# A minibinder against an NAD-binding protein

The target is an NAD-binding protein from uncultured Faecalibaculum sp.

Target sequence: MKLNTKHRQQPQAGASSRLQNKNVLILGCGHMGALLARSISEQGGWVTVIDRNPDAFTRLPASFSGSVMEEDGMPIQMLEEAGAGSARALAAVTDDEDVNIMWALMARILYDIPVVLCRIKEEALQEIVEDRGIECICPVQLGTETMLNRLEASL

Starting binder sequence: MTEAEKKFVRIILWFVKQGYVIGDPNGLSEKLKDLIREMFSGLPDKVREAVIKQIEEEGLDFDLD

Folding the sequences together gives this model.
Amino acid sequence: MKLNTKHRQQPQAGASSRLQNKNVLILGCGHMGALLARSISEQGGWVTVIDRNPDAFTRLPASFSGSVMEEDGMPIQMLEEAGAGSARALAAVTDDEDVNIMWALMARILYDIPVVLCRIKEEALQEIVEDRGIECICPVQLGTETMLNRLEASL
Amino acid sequence: MTEAEKKFVRIILWFVKQGYVIGDPNGLSEKLKDLIREMFSGLPDKVREAVIKQIEEEGLDFDLD
């Protein structure tokens, strides 16, 4: 009788994540925020996701091990309650560019969070915001450039 | 003002309004004033003047100086 032994592959060895044991705040649990939160949690980060609409948290998988927080008060108080005083990063990724910039500025300037990412819509704001130590990401610009490159390569 | 400067004025005014609503446990209003002062860094004086004008027009009790 032959024993059917499944060897269990260890997780990919040598994959060390700088996210491990880091406190990360995410403002916005839309599609981008939920994907980011899941990815960070899977890499061992301590994630708190903040959204004013508690129904947005249904985008998180059942295996999500981080925390969620409904934004039901003043933004500065919510940021304090979310643990901004000990956070290593904040990513502001709502659909509202103004909200993203407001939270990113508070995170960087009031709480001295060392890594602050901000989703923006308009490149014109990028220089002003980045001068304050915030990294801006414009997904529409990145996506548009990618699509244009694919069109040029395929036509 | 450029469109980016106009939007930045709106953001500064949002912080002004937060300081107007928030009580001052543990010096939070002073932290907001410091943030607002830092937001003017490197911007033309016309941006600060626009914020001051809007504070006066909206009747906000907030002193930037």

All structures and binding outcomes here are computed predictions, and none has been measured experimentally.

## The faces of helices 1 and 2

The first variant combines Leu28→Lys and Glu38→Asp in binder helix 2 with Ala50→Glu in helix 3, and is predicted to be neutral. Position 28 moves from target Ile76 to Tyr111, while position 38 trades contact with target Ile109 for a salt bridge to Arg132. Position 50 has no steady partner either way. Binder Lys31 gains a salt bridge to target Asp112, but some packing is lost elsewhere, so the changes may cancel. The starting design is kept.

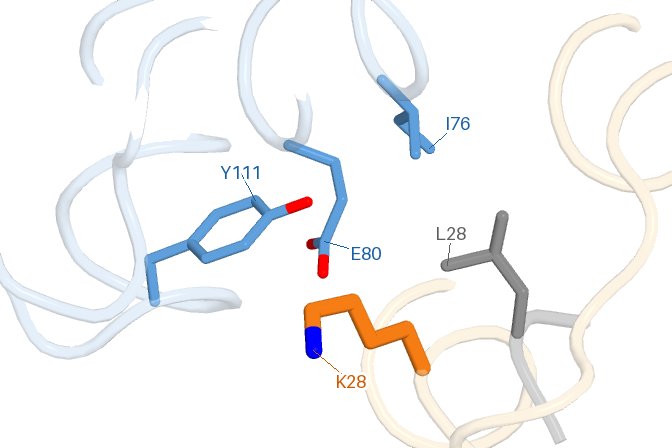
Leu28→Lys, with the old side chain in gray, the new one in orange, and target Ile76, Glu80 and Tyr111 in blue. Here and below, any dashes link polar atoms that lie close in one sampled model; the discussion ignores those that don't recur across predictions.

Phe8→Met and Phe15→Leu in helix 1, together with Val47→Ala in helix 3, leave predicted affinity about the same. Met8 keeps target Ile128 but loses Arg132. Phe15 lies against target Met102, Leu105 and Met106, whereas Leu15 only grazes Met106, and position 47 makes no lasting contact. New salt bridges from binder Lys31 and Glu38 to target Asp112 and Arg132 may offset the thinner packing. These mutations are not carried forward.

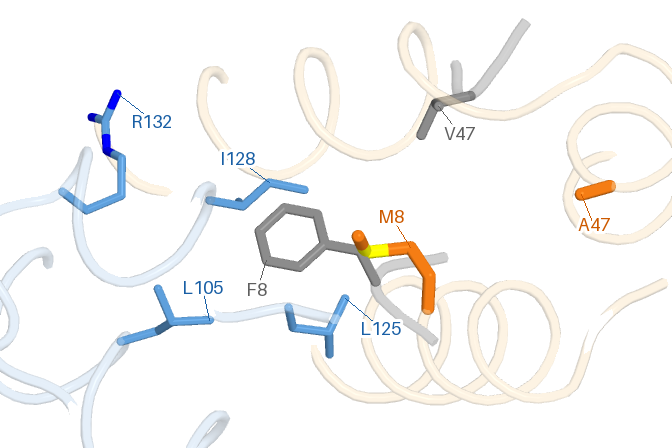
Phe8→Met and Val47→Ala, shown with target Leu105, Leu125, Ile128 and Arg132.

## The end of helix 1 and the adjoining loop

Gln18→Val, in helix 1, is expected to reduce affinity. Gln18 only brushes target Met74, yet with valine the binder can no longer be placed reliably on the target. So light a contact does not explain the loss.

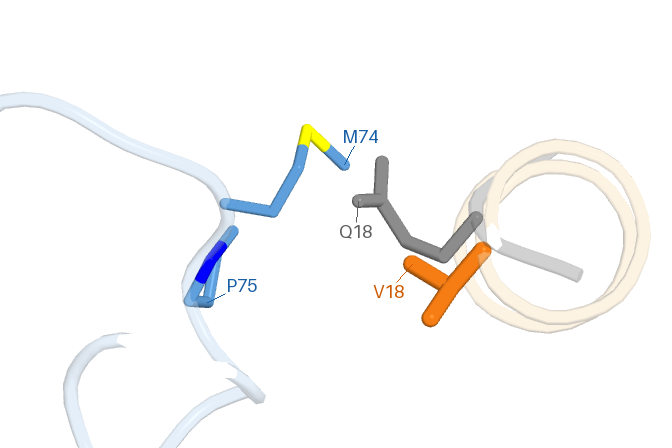
Gln18→Val beside target Met74 and Pro75.

In the loop after helix 1, Ile22→Met scores level with the starting design. Isoleucine rests on target Ile76, and the longer methionine also reaches Met74. The added contact brings no evident advantage, and Ile22 stays.

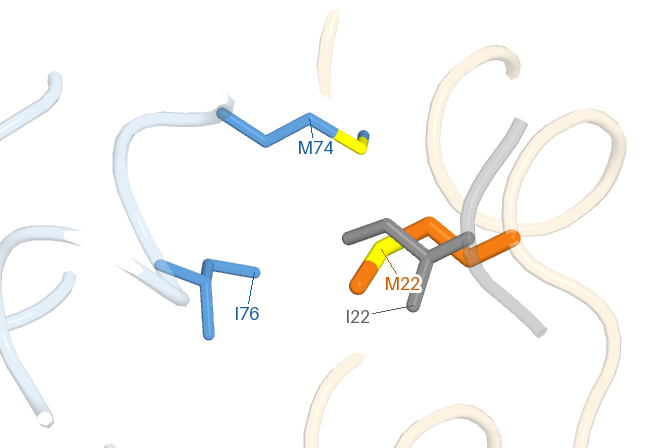
Ile22→Met with target Met74 and Ile76.

Ile22→Trp, at the same loop position, is predicted to be neutral. Like methionine, tryptophan touches both target Met74 and Ile76. The site seems to accept hydrophobic side chains of quite different sizes without rewarding bulk, and the starting design remains the best so far.

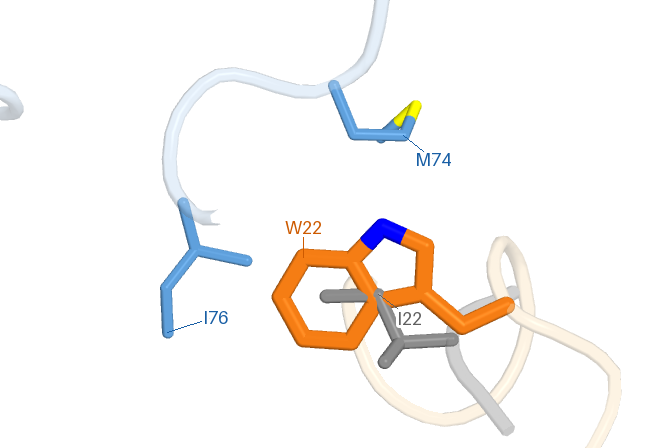
Ile22→Trp with target Met74 and Ile76.

## The length of helix 1 and its helix 2 neighbours

The helix 1 combination Arg10→Trp, Trp14→Tyr and Phe15→Leu scores below the starting design. It removes the salt bridge from Arg10 to target Asp98 and alters both aromatic residues that cover target Met102. The variant has no dependable modelled placement, so its new contacts are unknown, and no single mutation can be blamed.

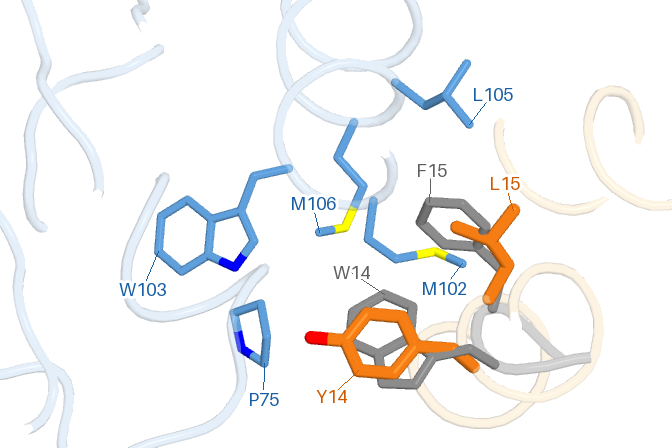
Trp14→Tyr and Phe15→Leu near target Pro75, Met102, Trp103, Leu105 and Met106.

With Phe8→Trp and Trp14→Met in helix 1 and Glu38→Asp in helix 2, predicted affinity is higher. Trp8 sits against target Leu125 and Ile128, where phenylalanine meets Ile128 and Arg132. Met14 gives up target Pro75, keeps Met102 and adds Asp98 and Val99. Asp38 exchanges target Ile109 for a salt bridge to Arg132.

Binder Gln18 now reaches target Pro75 and hydrogen bonds to the backbone of Ile76, perhaps because the slimmer residue 14, one helical turn away, leaves it room. The individual contributions cannot be separated, and all three mutations enter the best design so far.

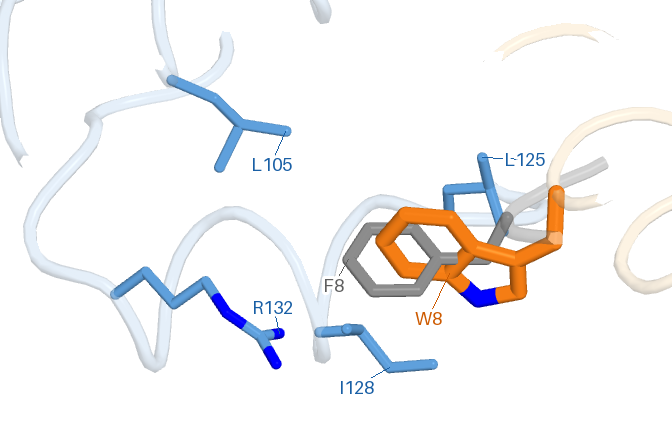
Phe8→Trp among target Leu105, Leu125, Ile128 and Arg132.

On this new background, Gln18→Asn is predicted to be deleterious. Glutamine contacts target Met74, Pro75 and Ile76 and makes the backbone hydrogen bond, while asparagine retains only Met74. The amide group is the same, but a side chain one carbon shorter probably cannot carry it far enough.

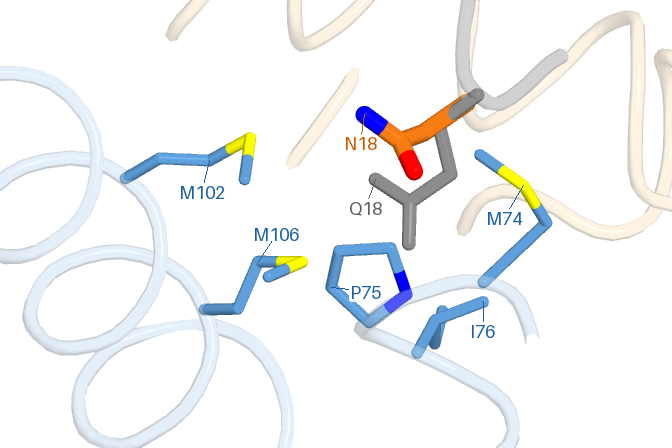
Gln18→Asn with target Met74, Pro75, Ile76, Met102 and Met106.

Ala4→His, near the start of helix 1, is inferior by the score. Alanine touches target Ala124. Histidine keeps that contact, hydrogen bonds to the same residue's backbone and reaches Leu125, while binder Leu35 picks up target Leu105. These gains do not account for the result, and show that a larger modelled interface need not score higher.

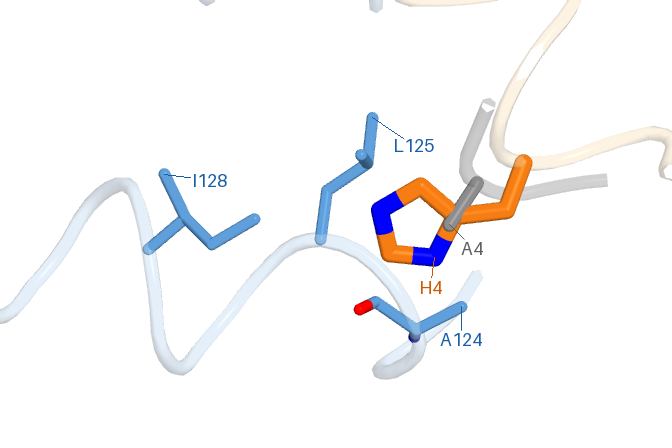
Ala4→His next to target Ala124, Leu125 and Ile128.

Met14→Val, in the middle of helix 1, is expected to reduce affinity sharply. Methionine stretches across target Asp98, Val99 and Met102, and with valine the binder's position becomes uncertain. A short, β-branched side chain probably cannot span this patch, and it is also less favorable in a helix.

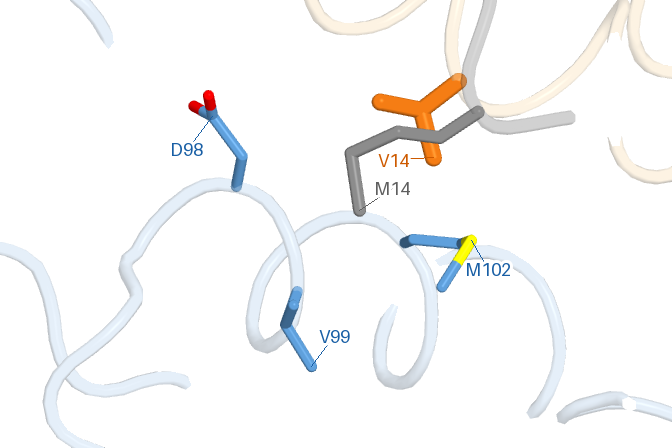
Met14→Val facing target Asp98, Val99 and Met102.

A variant carrying Arg10→Gln and Phe15→Tyr in helix 1 and Leu28→Tyr in helix 2 scores far below the best design so far. No trustworthy complex emerges. Glutamine lacks the charge that pairs Arg10 with target Asp98, and Tyr15 adds a hydroxyl to a ring that faces the nonpolar target Met102, Leu105 and Met106. Leu28 has only glancing contacts before it is replaced. Any of the three mutations could contribute.

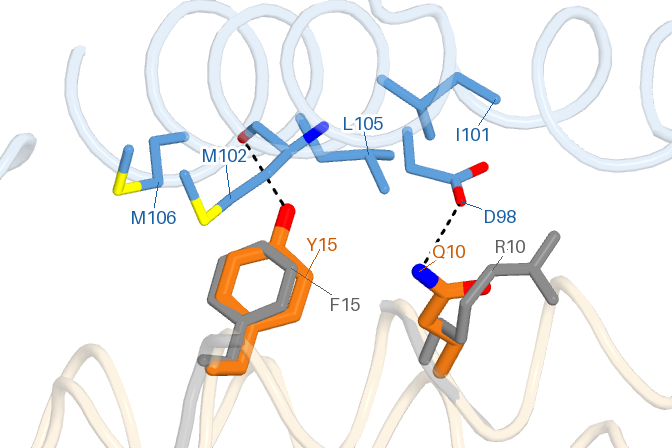
Phe15→Tyr and Arg10→Gln with target Asp98, Ile101, Met102, Leu105 and Met106.

For Gln18→Thr, predicted affinity is much lower, and the binder finds no well-defined placement. Threonine can form hydrogen bonds, but it is probably too short to replace glutamine against target Met74, Pro75 and the Ile76 backbone. Polarity alone appears insufficient here.

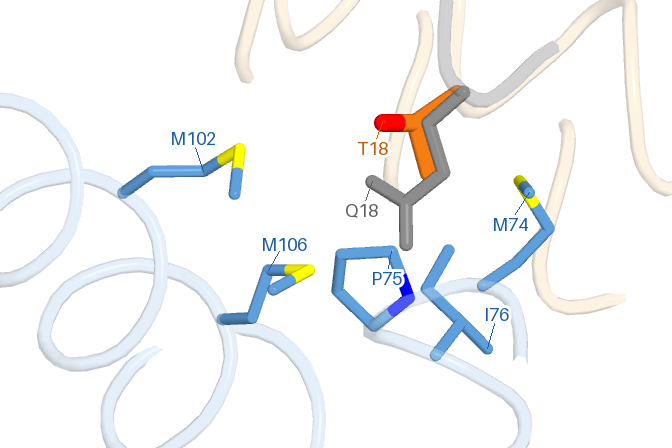
Gln18→Thr with target Met74, Pro75, Ile76, Met102 and Met106.

Ala4→Gln scores below the best design so far. The contact at this end of helix 1 shifts from target Ala124 to Leu125, which does not by itself explain the drop. Together with the histidine variant, it suggests that a small residue suits position 4.

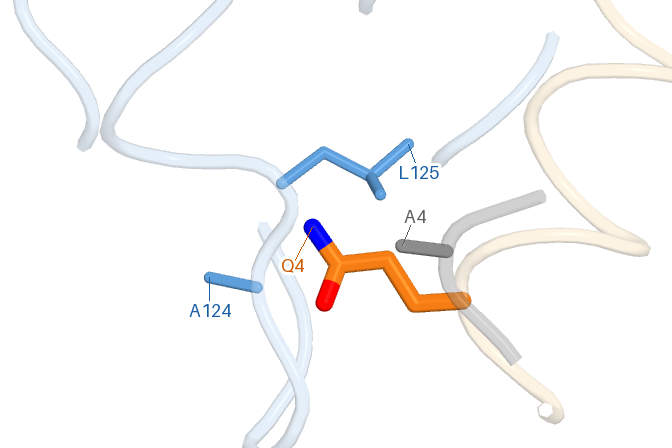
Ala4→Gln beside target Ala124 and Leu125.

Ile11→Arg in helix 1, with Leu32→Asn and Met39→Arg in helix 2, is predicted to be strongly deleterious. Beforehand, Ile11 lies against target Asp98 and Ile101, Leu32 meets target Leu110, and Met39 skims target Leu105 and Arg132. Afterwards the complex cannot be modelled with confidence. Putting charged or polar groups at three hydrophobic positions plausibly disrupts the binding face, though the share of each is unknown.

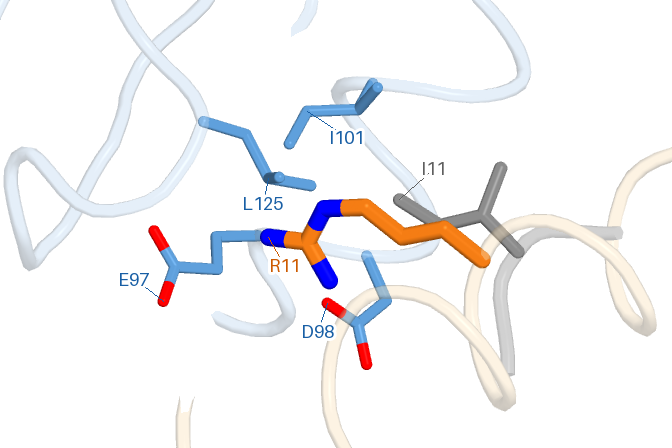
Ile11→Arg, with the variant laid onto the earlier design's pose, near target Glu97, Asp98, Ile101 and Leu125.

Gln18→Val, now made in the design containing Trp8, Met14 and Asp38, is expected to reduce affinity greatly. As before, valine leaves the binding mode unresolved. Its side chain cannot hydrogen bond to the backbone of target Ile76, and the larger penalty this time may reflect glutamine's fuller engagement on this background. Gln18 is retained.

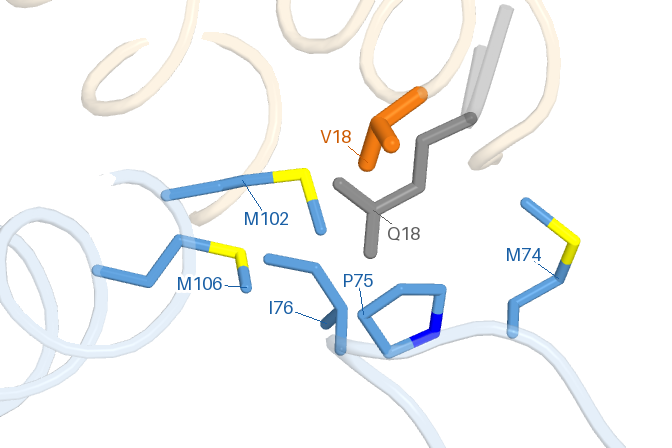
Gln18→Val with target Met74, Pro75, Ile76, Met102 and Met106.

## The patch around target Met102 and Met106

Phe15→Ile, in helix 1, is predicted to be beneficial. Of the ring's target partners, Met102, Leu105 and Met106, isoleucine keeps only Met102, and binder Gln18 loses its hydrogen bond and its contact with target Met74. However, binder Trp8 gains target Leu105 and Arg132, and binder Ile11 gains target Met102. A smaller residue 15 may let its neighbours settle closer. This variant becomes the best design so far.

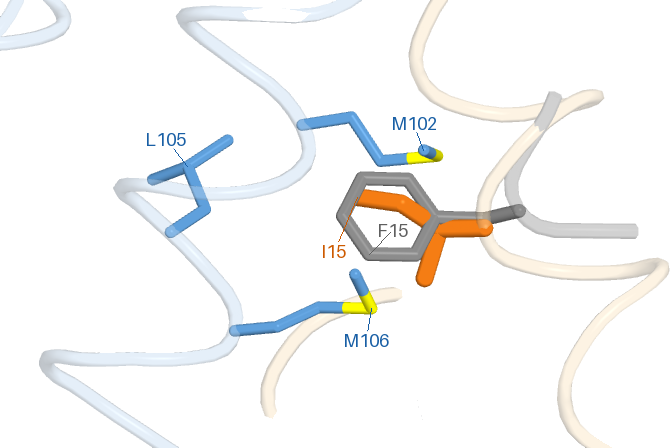
Phe15→Ile against target Met102, Leu105 and Met106.

Ile15→Leu, at the same position, is superior by the score and is carried forward. Leucine holds target Met102 and recovers Met106. Binder Gln18 regains its hydrogen bond to target Ile76 and binder Val21 meets target Gln77, although Trp8 loses target Leu105. The two isomers differ in branching, so shape or helix preference is the likely cause. Leu15 also appears in two earlier combinations, one neutral and one deleterious, which suggests that its value depends on the surrounding residues.

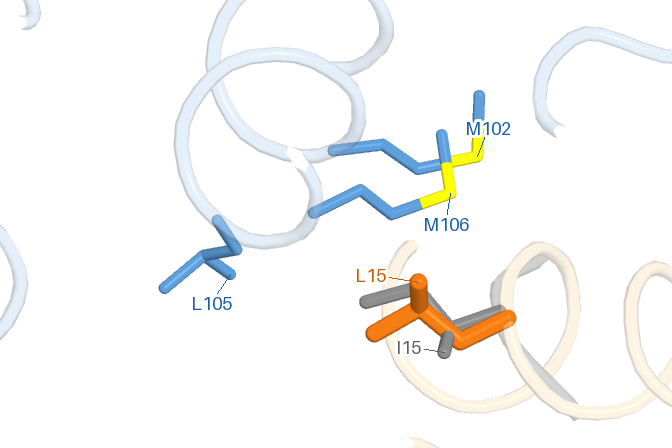
Ile15→Leu against target Met102, Leu105 and Met106.

## The loop and the start of helix 2

Gly23→Pro in the loop, paired with Leu28→Lys in helix 2, is expected to enhance affinity, and both are kept. Glycine has no steady target contact, whereas proline rests against target Ile76 and Glu80 and may also stiffen the loop. Lys28 keeps leucine's contact with target Tyr111 but loses Leu110. Elsewhere, binder Trp8 gains target Val129 and binder Gln18 gains target Met106. Neither mutation is tested alone, so the credit belongs to the pair.

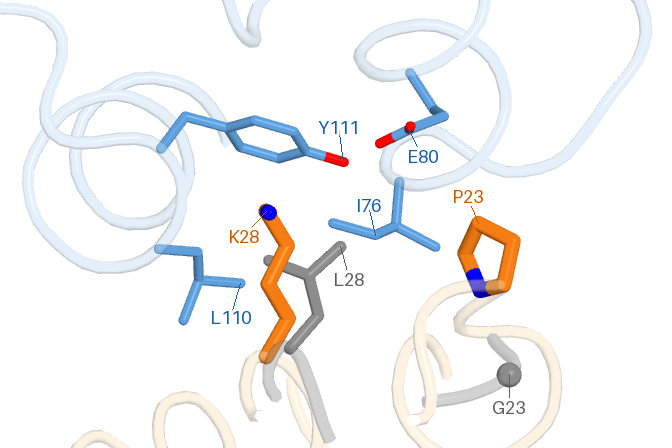
Leu28→Lys and Gly23→Pro with target Ile76, Glu80, Leu110 and Tyr111.

## The whole interface

This last variant is the best design overall. It carries Phe8→Trp, Trp14→Met, Phe15→Leu, Gly23→Pro, Leu28→Lys and Glu38→Asp, scores far above the starting design, and has a confidently predicted interface.

Final binder sequence: MTEAEKKWVRIILMLVKQGYVIPDPNGKSEKLKDLIRDMFSGLPDKVREAVIKQIEEEGLDFDLD

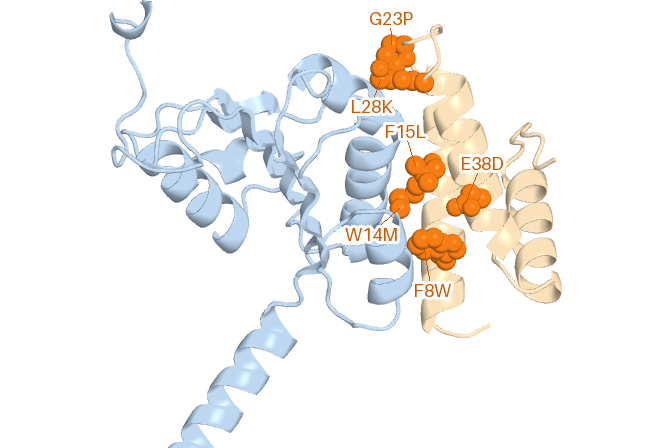
The final complex, with the target in pale blue, the binder in pale orange and the side chains that differ from the start as orange spheres.

The predictions favor a hydrophobic stripe along binder helix 1, with each side chain sized to its site. Trp8 covers target Leu125, Ile128, Val129 and Arg132, while Ile11, Met14 and Leu15 gather around target Met102. Position 14 does much better with long, flexible methionine than with valine. With Trp8, Met14 and Asp38 in place, position 15 prefers leucine to isoleucine, and isoleucine to phenylalanine. Position 18 calls for glutamine, whose amide reaches the backbone of target Ile76; every shorter replacement tried lowers predicted affinity.

Around this core, the favored design matches the target's charges: binder Lys7 pairs with target Glu97 and Asp98, Arg10 with target Asp96 and Asp98, Lys31 with target Asp112, and Asp38 with target Arg132. None of these salt bridges is tested in isolation. Binder Ile22 and Pro23 cover target Ile76, and the nonpolar Leu32, Leu35 and Met39 of helix 2 line the patch formed by target Leu105, Ile109 and Leu110.

The predictions argue against shortening Gln18, placing valine at position 14 or enlarging Ala4. They also disfavor the combinations that remove Arg10 or put polar and charged residues at positions 11, 32 and 39. Extra bulk at position 22 is tolerated but brings no predicted gain.